The target is a DEAD/DEAH box helicase family protein from Gammaproteobacteria.

Target sequence: DEVGLGKTIEAGLVIHRQLLSGRANRVLILVPENLQHQWLVEMRRRFNLHVALFDAERFIESDASNPFEDTQLALVSLEWLGEDEKAQDALFAAGWDLLVVDEAHHL

Starting nanobody, numbered sequentially along the chain: DVQLQASGGGSVQAGGSLRLSCVASQNISDFNTIGWYRQVPGSQRERVALIGINGIKYAGSVEGRFTISRDNAKNSIYLQMNNLKPEDSAVYYCRAEGVRPYWGQGTQVTVSS

This is the structural model for those sequences.
Amino acid sequence: DEVGLGKTIEAGLVIHRQLLSGRANRVLILVPENLQHQWLVEMRRRFNLHVALFDAERFIESDASNPFEDTQLALVSLEWLGEDEKAQDALFAAGWDLLVVDEAHHL
Amino acid sequence: DVQLQASGGGSVQAGGSLRLSCVASQNISDFNTIGWYRQVPGSQRERVALIGINGIKYAGSVEGRFTISRDNAKNSIYLQMNNLKPEDSAVYYCRAEGVRPYWGQGTQVTVSS
């Protein structure tokens, strides 16, 4: 029933602790597109963390050389990342201290 | 709907000081990162000073000379720029990062030798 929600909360606790302590400075969250909104809401509601949502529009509209370098907490869909080689290159180049992957299967 | 208004730019001789202000239309504690960038025409925007989740970070070229601060009650951030050099001349922008980035309009800083 709530297996996917429990994983989001547990991951959120780790993210929150690592960012606030300074043990992680830059955190990447990779999720299926259909879970993006849930992650945004839960991070805000439970931890008061504003997750930066990256999508094709934001990536294209950025005038920074690497848009990922301007945020500490980024959320990216697995589907978009799998389709965009420029986004993949930029994501690898930006450097991350913590990677969180949510591959929720059956709910 | 986040509006950011930067001000405080101007002309100053090398060695002088300026203080930039940026006022947000909503509570700045709602942003994970907020800070200052600068841009010289024909170049990419450069990060100058950011207040992030776990602290403040400065570009190496301004460390020790520039100080960023925030006043949550006034929804403002400030950039105190001391010992200014001609290479600090640029348009300075404030930026806030929520779910998406928000940029203020720039304020020109000109440092003459």

All structures and effects described here are model predictions, not measurements, and real binding may differ.

Trial 1. G55S replaces a CDR2 glycine that has no steady target contact. Is predicted binding weaker or stronger?

Result: Stronger, and this variant becomes the parent for further replacements. Ser55 only grazes target Asn25 and Gln72, while neighboring contacts are both gained and lost. Serine may help by restricting the loop's flexibility.

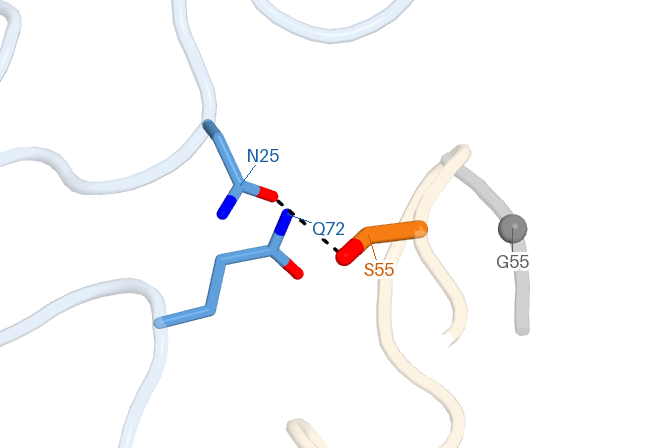
G55S near target Asn25 and Gln72, with the old side chain gray, the new one orange and target residues blue. The close-ups each come from a single predicted structure, whose polar contacts are dashed; the text counts only contacts that most of the models share.

Trial 2. G52R replaces another CDR2 glycine, which just brushes target Gln72. Would you keep the variant or drop it?

Result: Keep it; predicted binding improves, making it the parent. Arg52 lies against target Arg26 and Gln72. The added packing apparently outweighs having two positive charges close together.

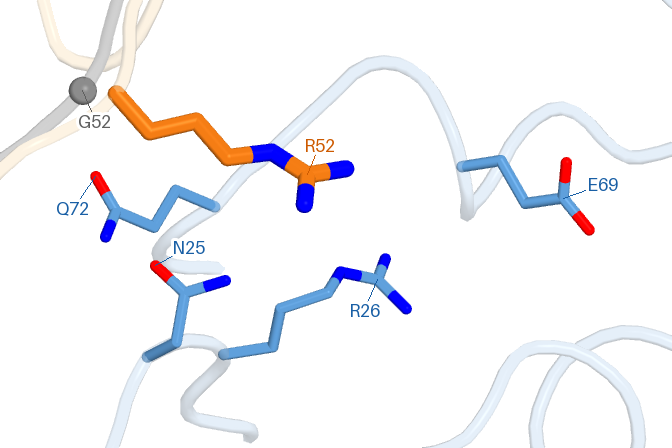
G52R with target Asn25, Arg26, Glu69 and Gln72.

Trial 3. D30S/I34M alters CDR1, where the Asp30 backbone hydrogen-bonds to target His50 and Ile34 makes no lasting contact. Which is predicted to bind more tightly, variant or parent?

Result: The variant, which becomes the parent. Ser30 rests against target Asn48 and forms several hydrogen bonds with His50, while Met34 stays out of contact. Those bonds may help, but neither replacement can be credited alone.

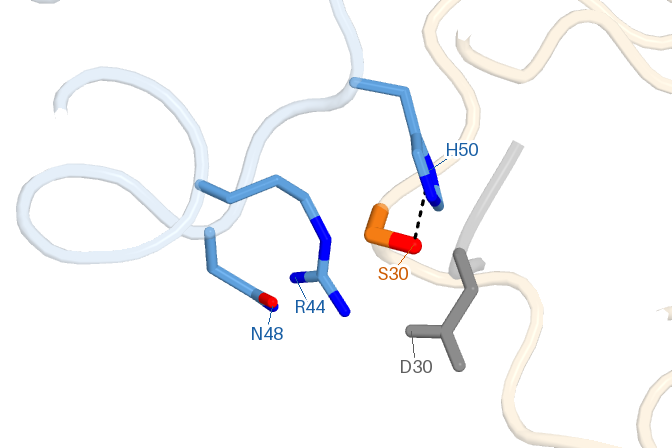
D30S beside target Arg44, Asn48 and His50.

Trial 4. In CDR3, Glu97 forms a salt bridge with target Arg58 and contacts Ala52 and Thr71. Relative to the parent, is E97Q a tighter or looser binder in the model?

Result: Far looser, so the parent stays. The model cannot place this variant reliably on the target. Glutamine is similar in size but uncharged, which suggests that the salt bridge is an anchor.

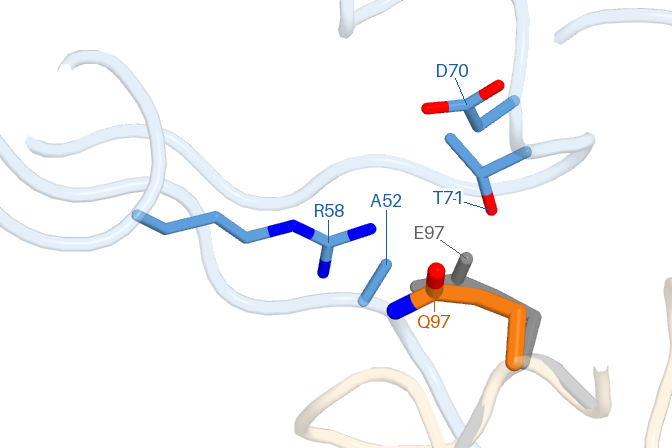
E97Q overlaid on the parent's pose, near target Ala52, Arg58 and Thr71.

Trial 5. CDR3's Val99 touches target Leu40 and Leu53, and its backbone hydrogen-bonds to Leu53 and Arg58. Is predicted binding worse or better with V99Y?

Result: Neither; it is about unchanged, and Val99 stays. Tyrosine preserves the packing on target Leu40 and the backbone pairing with Leu53, which may be why the larger side chain is tolerated.

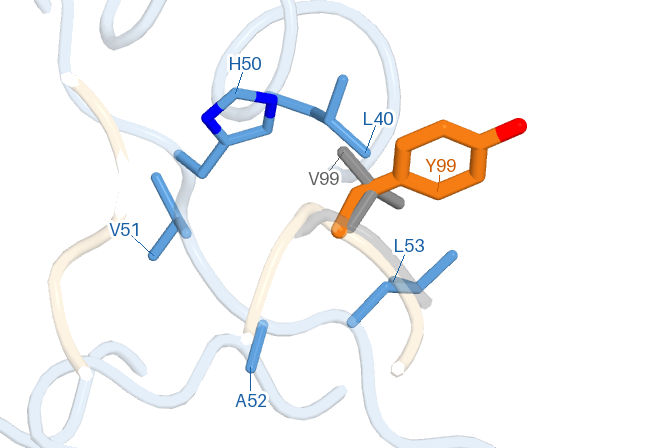
V99Y with target Leu40 and Leu53.

Trial 6. CDR2's Asn54 hydrogen-bonds to target Gln72 and the backbones of Leu19 and Ala24. Is N54D expected to bind more weakly or more strongly?

Result: More weakly, and it is dropped. Asp54 loses those bonds and only skims target Leu19 through Gly22 and Asn25. A negative charge probably sits poorly beside leucines and backbone carbonyls.

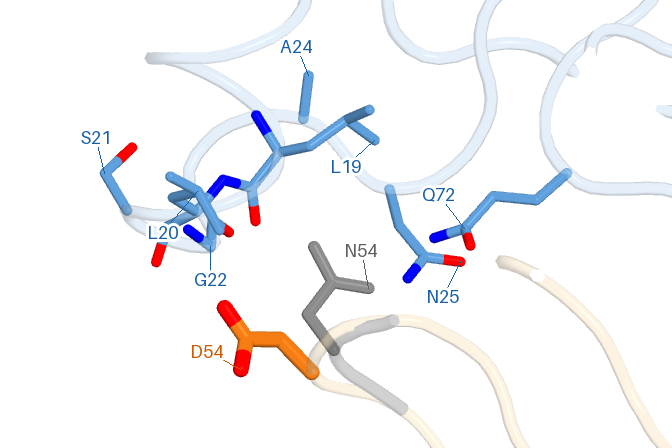
N54D near target Leu19, Ala24, Asn25 and Gln72.

Trial 7. R52S/E97Y replaces Arg52, which contacts target Arg26, Gln72 and the Glu69 backbone, and Glu97, the partner of target Arg58. Would you keep or drop it?

Result: Drop it; predicted binding suffers greatly, and no dependable binding arrangement emerges. Losing the Glu97 charge could be enough, as E97Q suggests, so the effect of Ser52 is unknown.

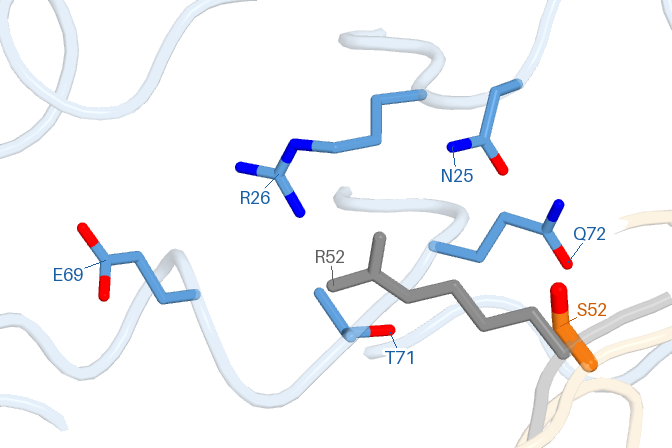
R52S overlaid on the parent's pose, near target Arg26, Glu69 and Gln72.

Trial 8. S30T replaces the CDR1 serine that touches target Asn48 and hydrogen-bonds to His50. Does the model favor variant or parent?

Result: Neither; they look equivalent, so Ser30 stays. Threonine, which also has a hydroxyl, retains the bonds to target His50. It reaches target Arg44 too, without evident benefit.

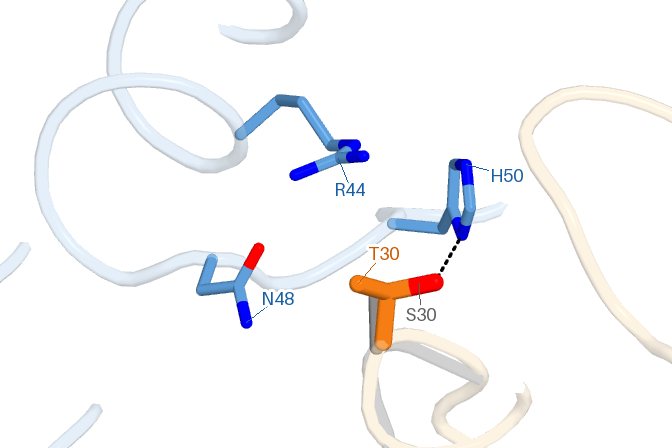
S30T beside target Arg44, Asn48 and His50.

Trial 9. CDR1's Asn32 hydrogen-bonds to target Thr71 and the His50 and Gln72 backbones, and lies against Gln72 and Leu73. Is N32R predicted to bind more tightly or more loosely than the parent?

Result: Much more loosely, and it is discarded. The model finds no convincing placement. A long, charged arginine probably cannot fit where a compact amide links several target residues.

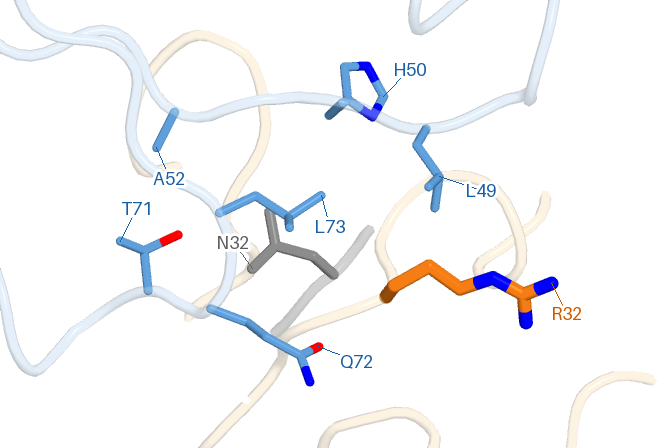
N32R overlaid on the parent's pose, among target His50, Thr71, Gln72 and Leu73.

Trial 10. CDR2's Ile53 packs against target Leu49 and Gln72, and its backbone hydrogen-bonds to Gln72. Is modelled binding worse or better with I53S?

Result: Worse, so Ile53 stays. Serine adds a hydrogen bond to target Gln72 but gives up the packing, and several CDR1 contacts disappear. The polar bond seems a poor trade for a hydrophobic fit.

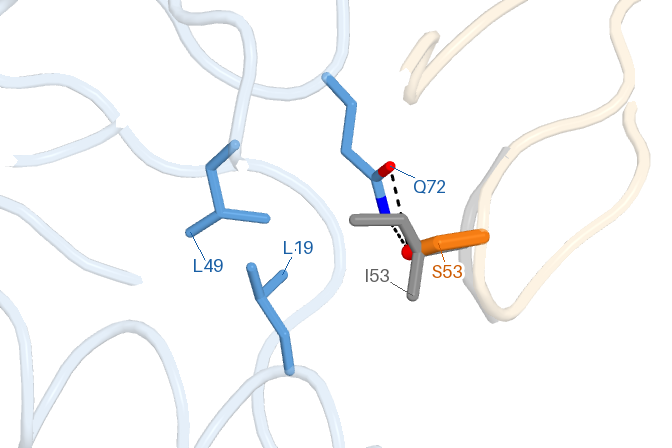
I53S with target Leu19, Leu49 and Gln72.

Trial 11. N54L replaces the CDR2 asparagine bonded to target Leu19, Ala24 and Gln72. Is predicted binding weaker or stronger?

Result: Neither, and the parent stands. Leu54 exchanges those bonds for packing against target Leu20. The bonds thus appear replaceable, whereas aspartate may have suffered from bringing a charge and no compensating packing.

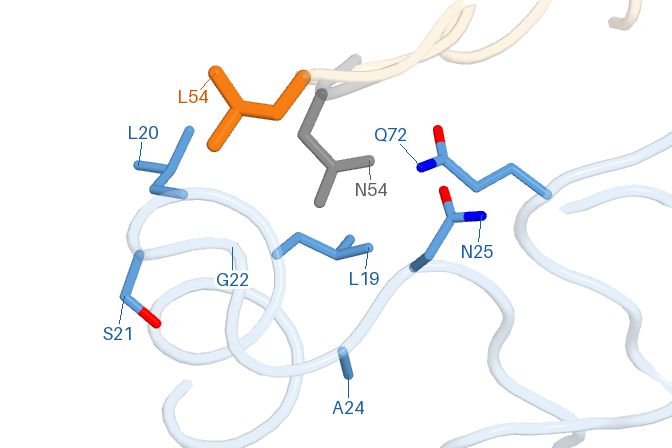
N54L near target Leu19, Leu20, Ala24 and Gln72.

Trial 12. R52D/I53L replaces two CDR2 residues that both touch target Gln72, with Arg52 also reaching target Arg26 and Glu69, and Ile53 reaching target Leu49. Would you keep or drop it?

Result: Drop it; predicted binding suffers. Both new residues still touch target Gln72, but the other three contacts vanish, and the binder's Asn32 loses several of its own. Aspartate forms no salt bridge with target Arg26. Either replacement could be responsible.

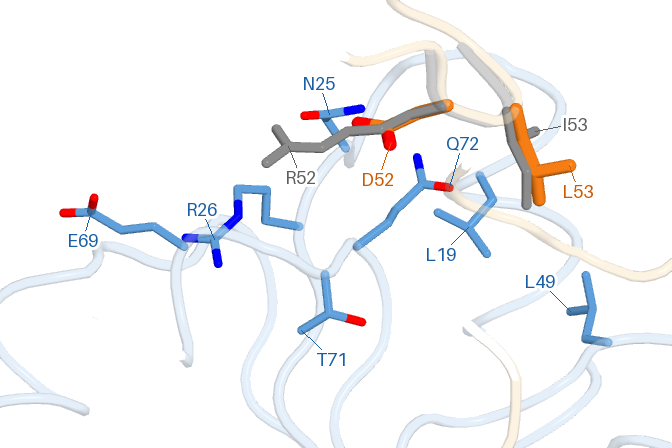
R52D/I53L with target Arg26, Leu49, Glu69 and Gln72.

Trial 13. S29M replaces a CDR1 serine in marginal contact with target Asn48. Which is expected to bind more tightly, variant or parent?

Result: The parent, which is retained. Met29 adds no real contact, while neighboring Ser30 loses its packing on target Asn48 and some bonds to His50. Methionine may shift the loop.

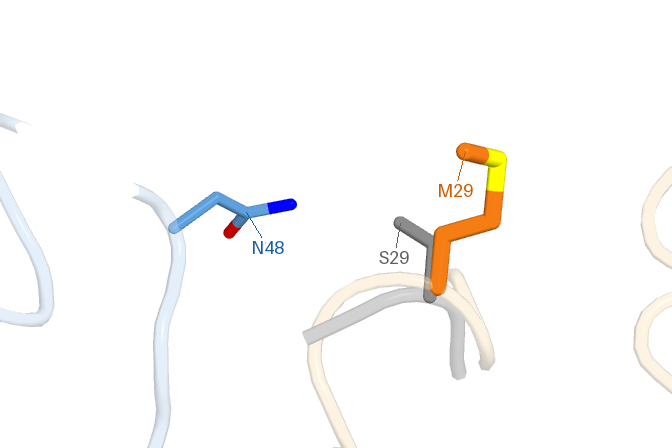
S29M near target Asn48.

Trial 14. S29L/S30D replaces Ser29, which grazes target Asn48, and Ser30, which bonds to target His50. Is it a tighter or looser binder than the parent in the model?

Result: Neither; predicted affinity roughly matches, and the parent stays. Leu29 scarcely meets target His50, while Asp30 packs against it and keeps one backbone bond. Ser30's extra bonds therefore seem dispensable, at least alongside Leu29.

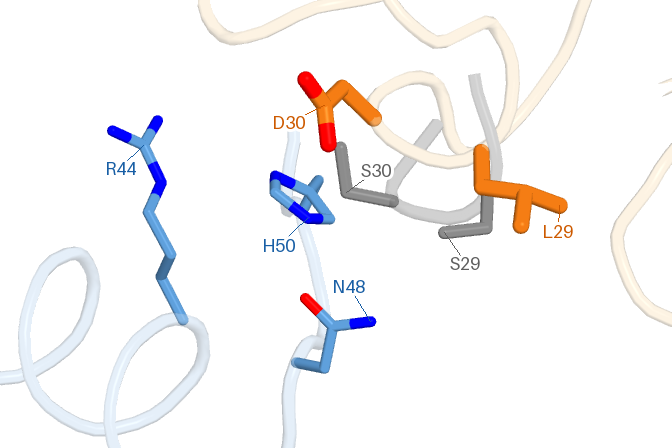
S29L/S30D with target Arg44, Asn48 and His50.

Trial 15. S30W puts tryptophan in place of the serine contacting target Asn48 and His50. Is predicted binding worse or better?

Result: Worse, and it is set aside. Trp30 spreads across target Arg44, Asn48 and His50 but keeps only one hydrogen bond. The binder's Asn32, Arg52 and Ile53 each lose a contact, suggesting that the bulky ring disturbs the wider fit.

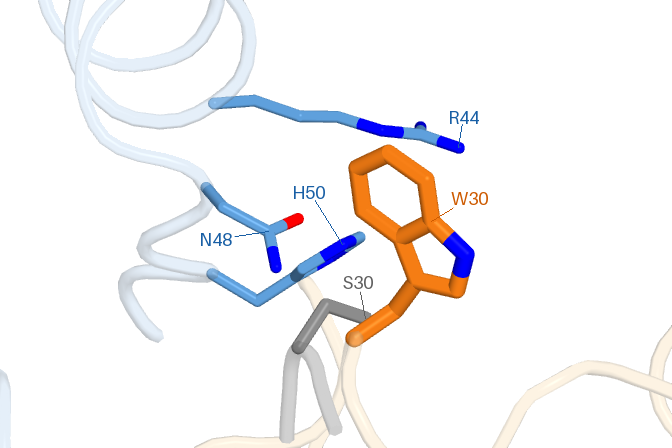
S30W beside target Arg44, Asn48 and His50.

Trial 16. CDR1's Thr33 hydrogen-bonds to the backbone of target Gln72. Is T33Q expected to bind more weakly or more strongly?

Result: More weakly, so Thr33 stays. Gln33 keeps that bond, adds one to the target's Asp70 backbone and touches Thr71. However, the binder's Ser30 and Asn32 each lose a hydrogen bond, so the longer side chain may displace its own loop.

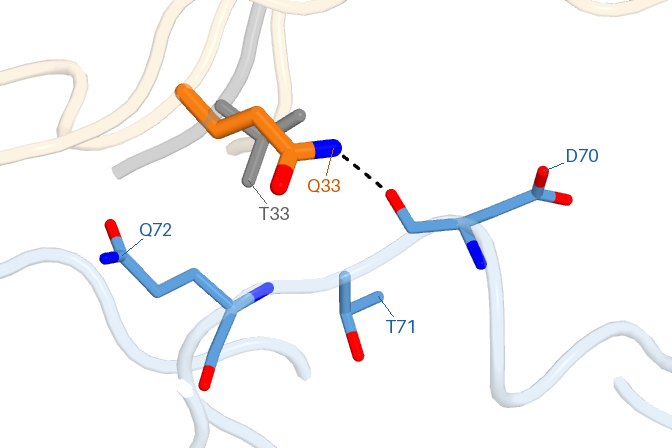
T33Q with target Asp70, Thr71 and Gln72.

The best design overall comes from trial 3 and carries D30S/I34M/G52R/G55S. It is predicted to bind far better than the starting nanobody, with moderate confidence in the modelled interface.

Final sequence: DVQLQASGGGSVQAGGSLRLSCVASQNISSFNTMGWYRQVPGSQRERVALIRINSIKYAGSVEGRFTISRDNAKNSIYLQMNNLKPEDSAVYYCRAEGVRPYWGQGTQVTVSS

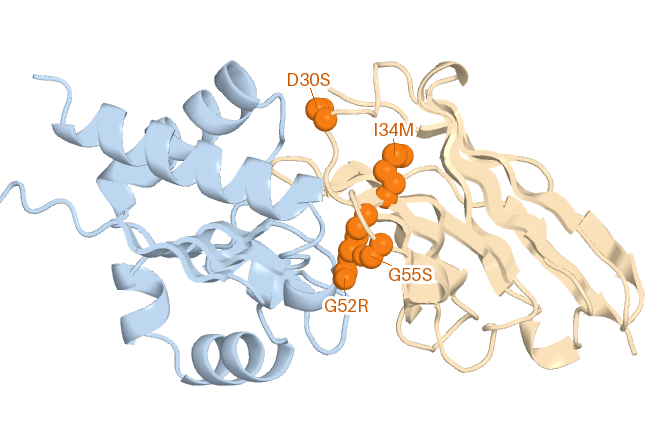
The final complex, with the target pale blue, the binder pale orange and side chains that differ from the start as orange spheres.

Against this target, the predictions most clearly favor a negative charge at binder position 97, facing target Arg58, and a compact asparagine at 32, linking target His50, Thr71 and Gln72. In CDR2 they favor arginine over glycine at 52, hydrophobic isoleucine at 53 and serine over glycine at 55. Position 54 accepts asparagine or leucine, 99 valine or tyrosine, and 30 a modest polar side chain. The framework's Arg45 and Arg47 form salt bridges with target Asp63, Glu69 and Asp70, though their importance is untested.

The predictions disfavor removing the charge at 97, aspartate at 54 and serine at 53. They also disfavor enlarging CDR1 with Met29, Trp30, Arg32 or Gln33, since a new contact there can come at the expense of existing ones.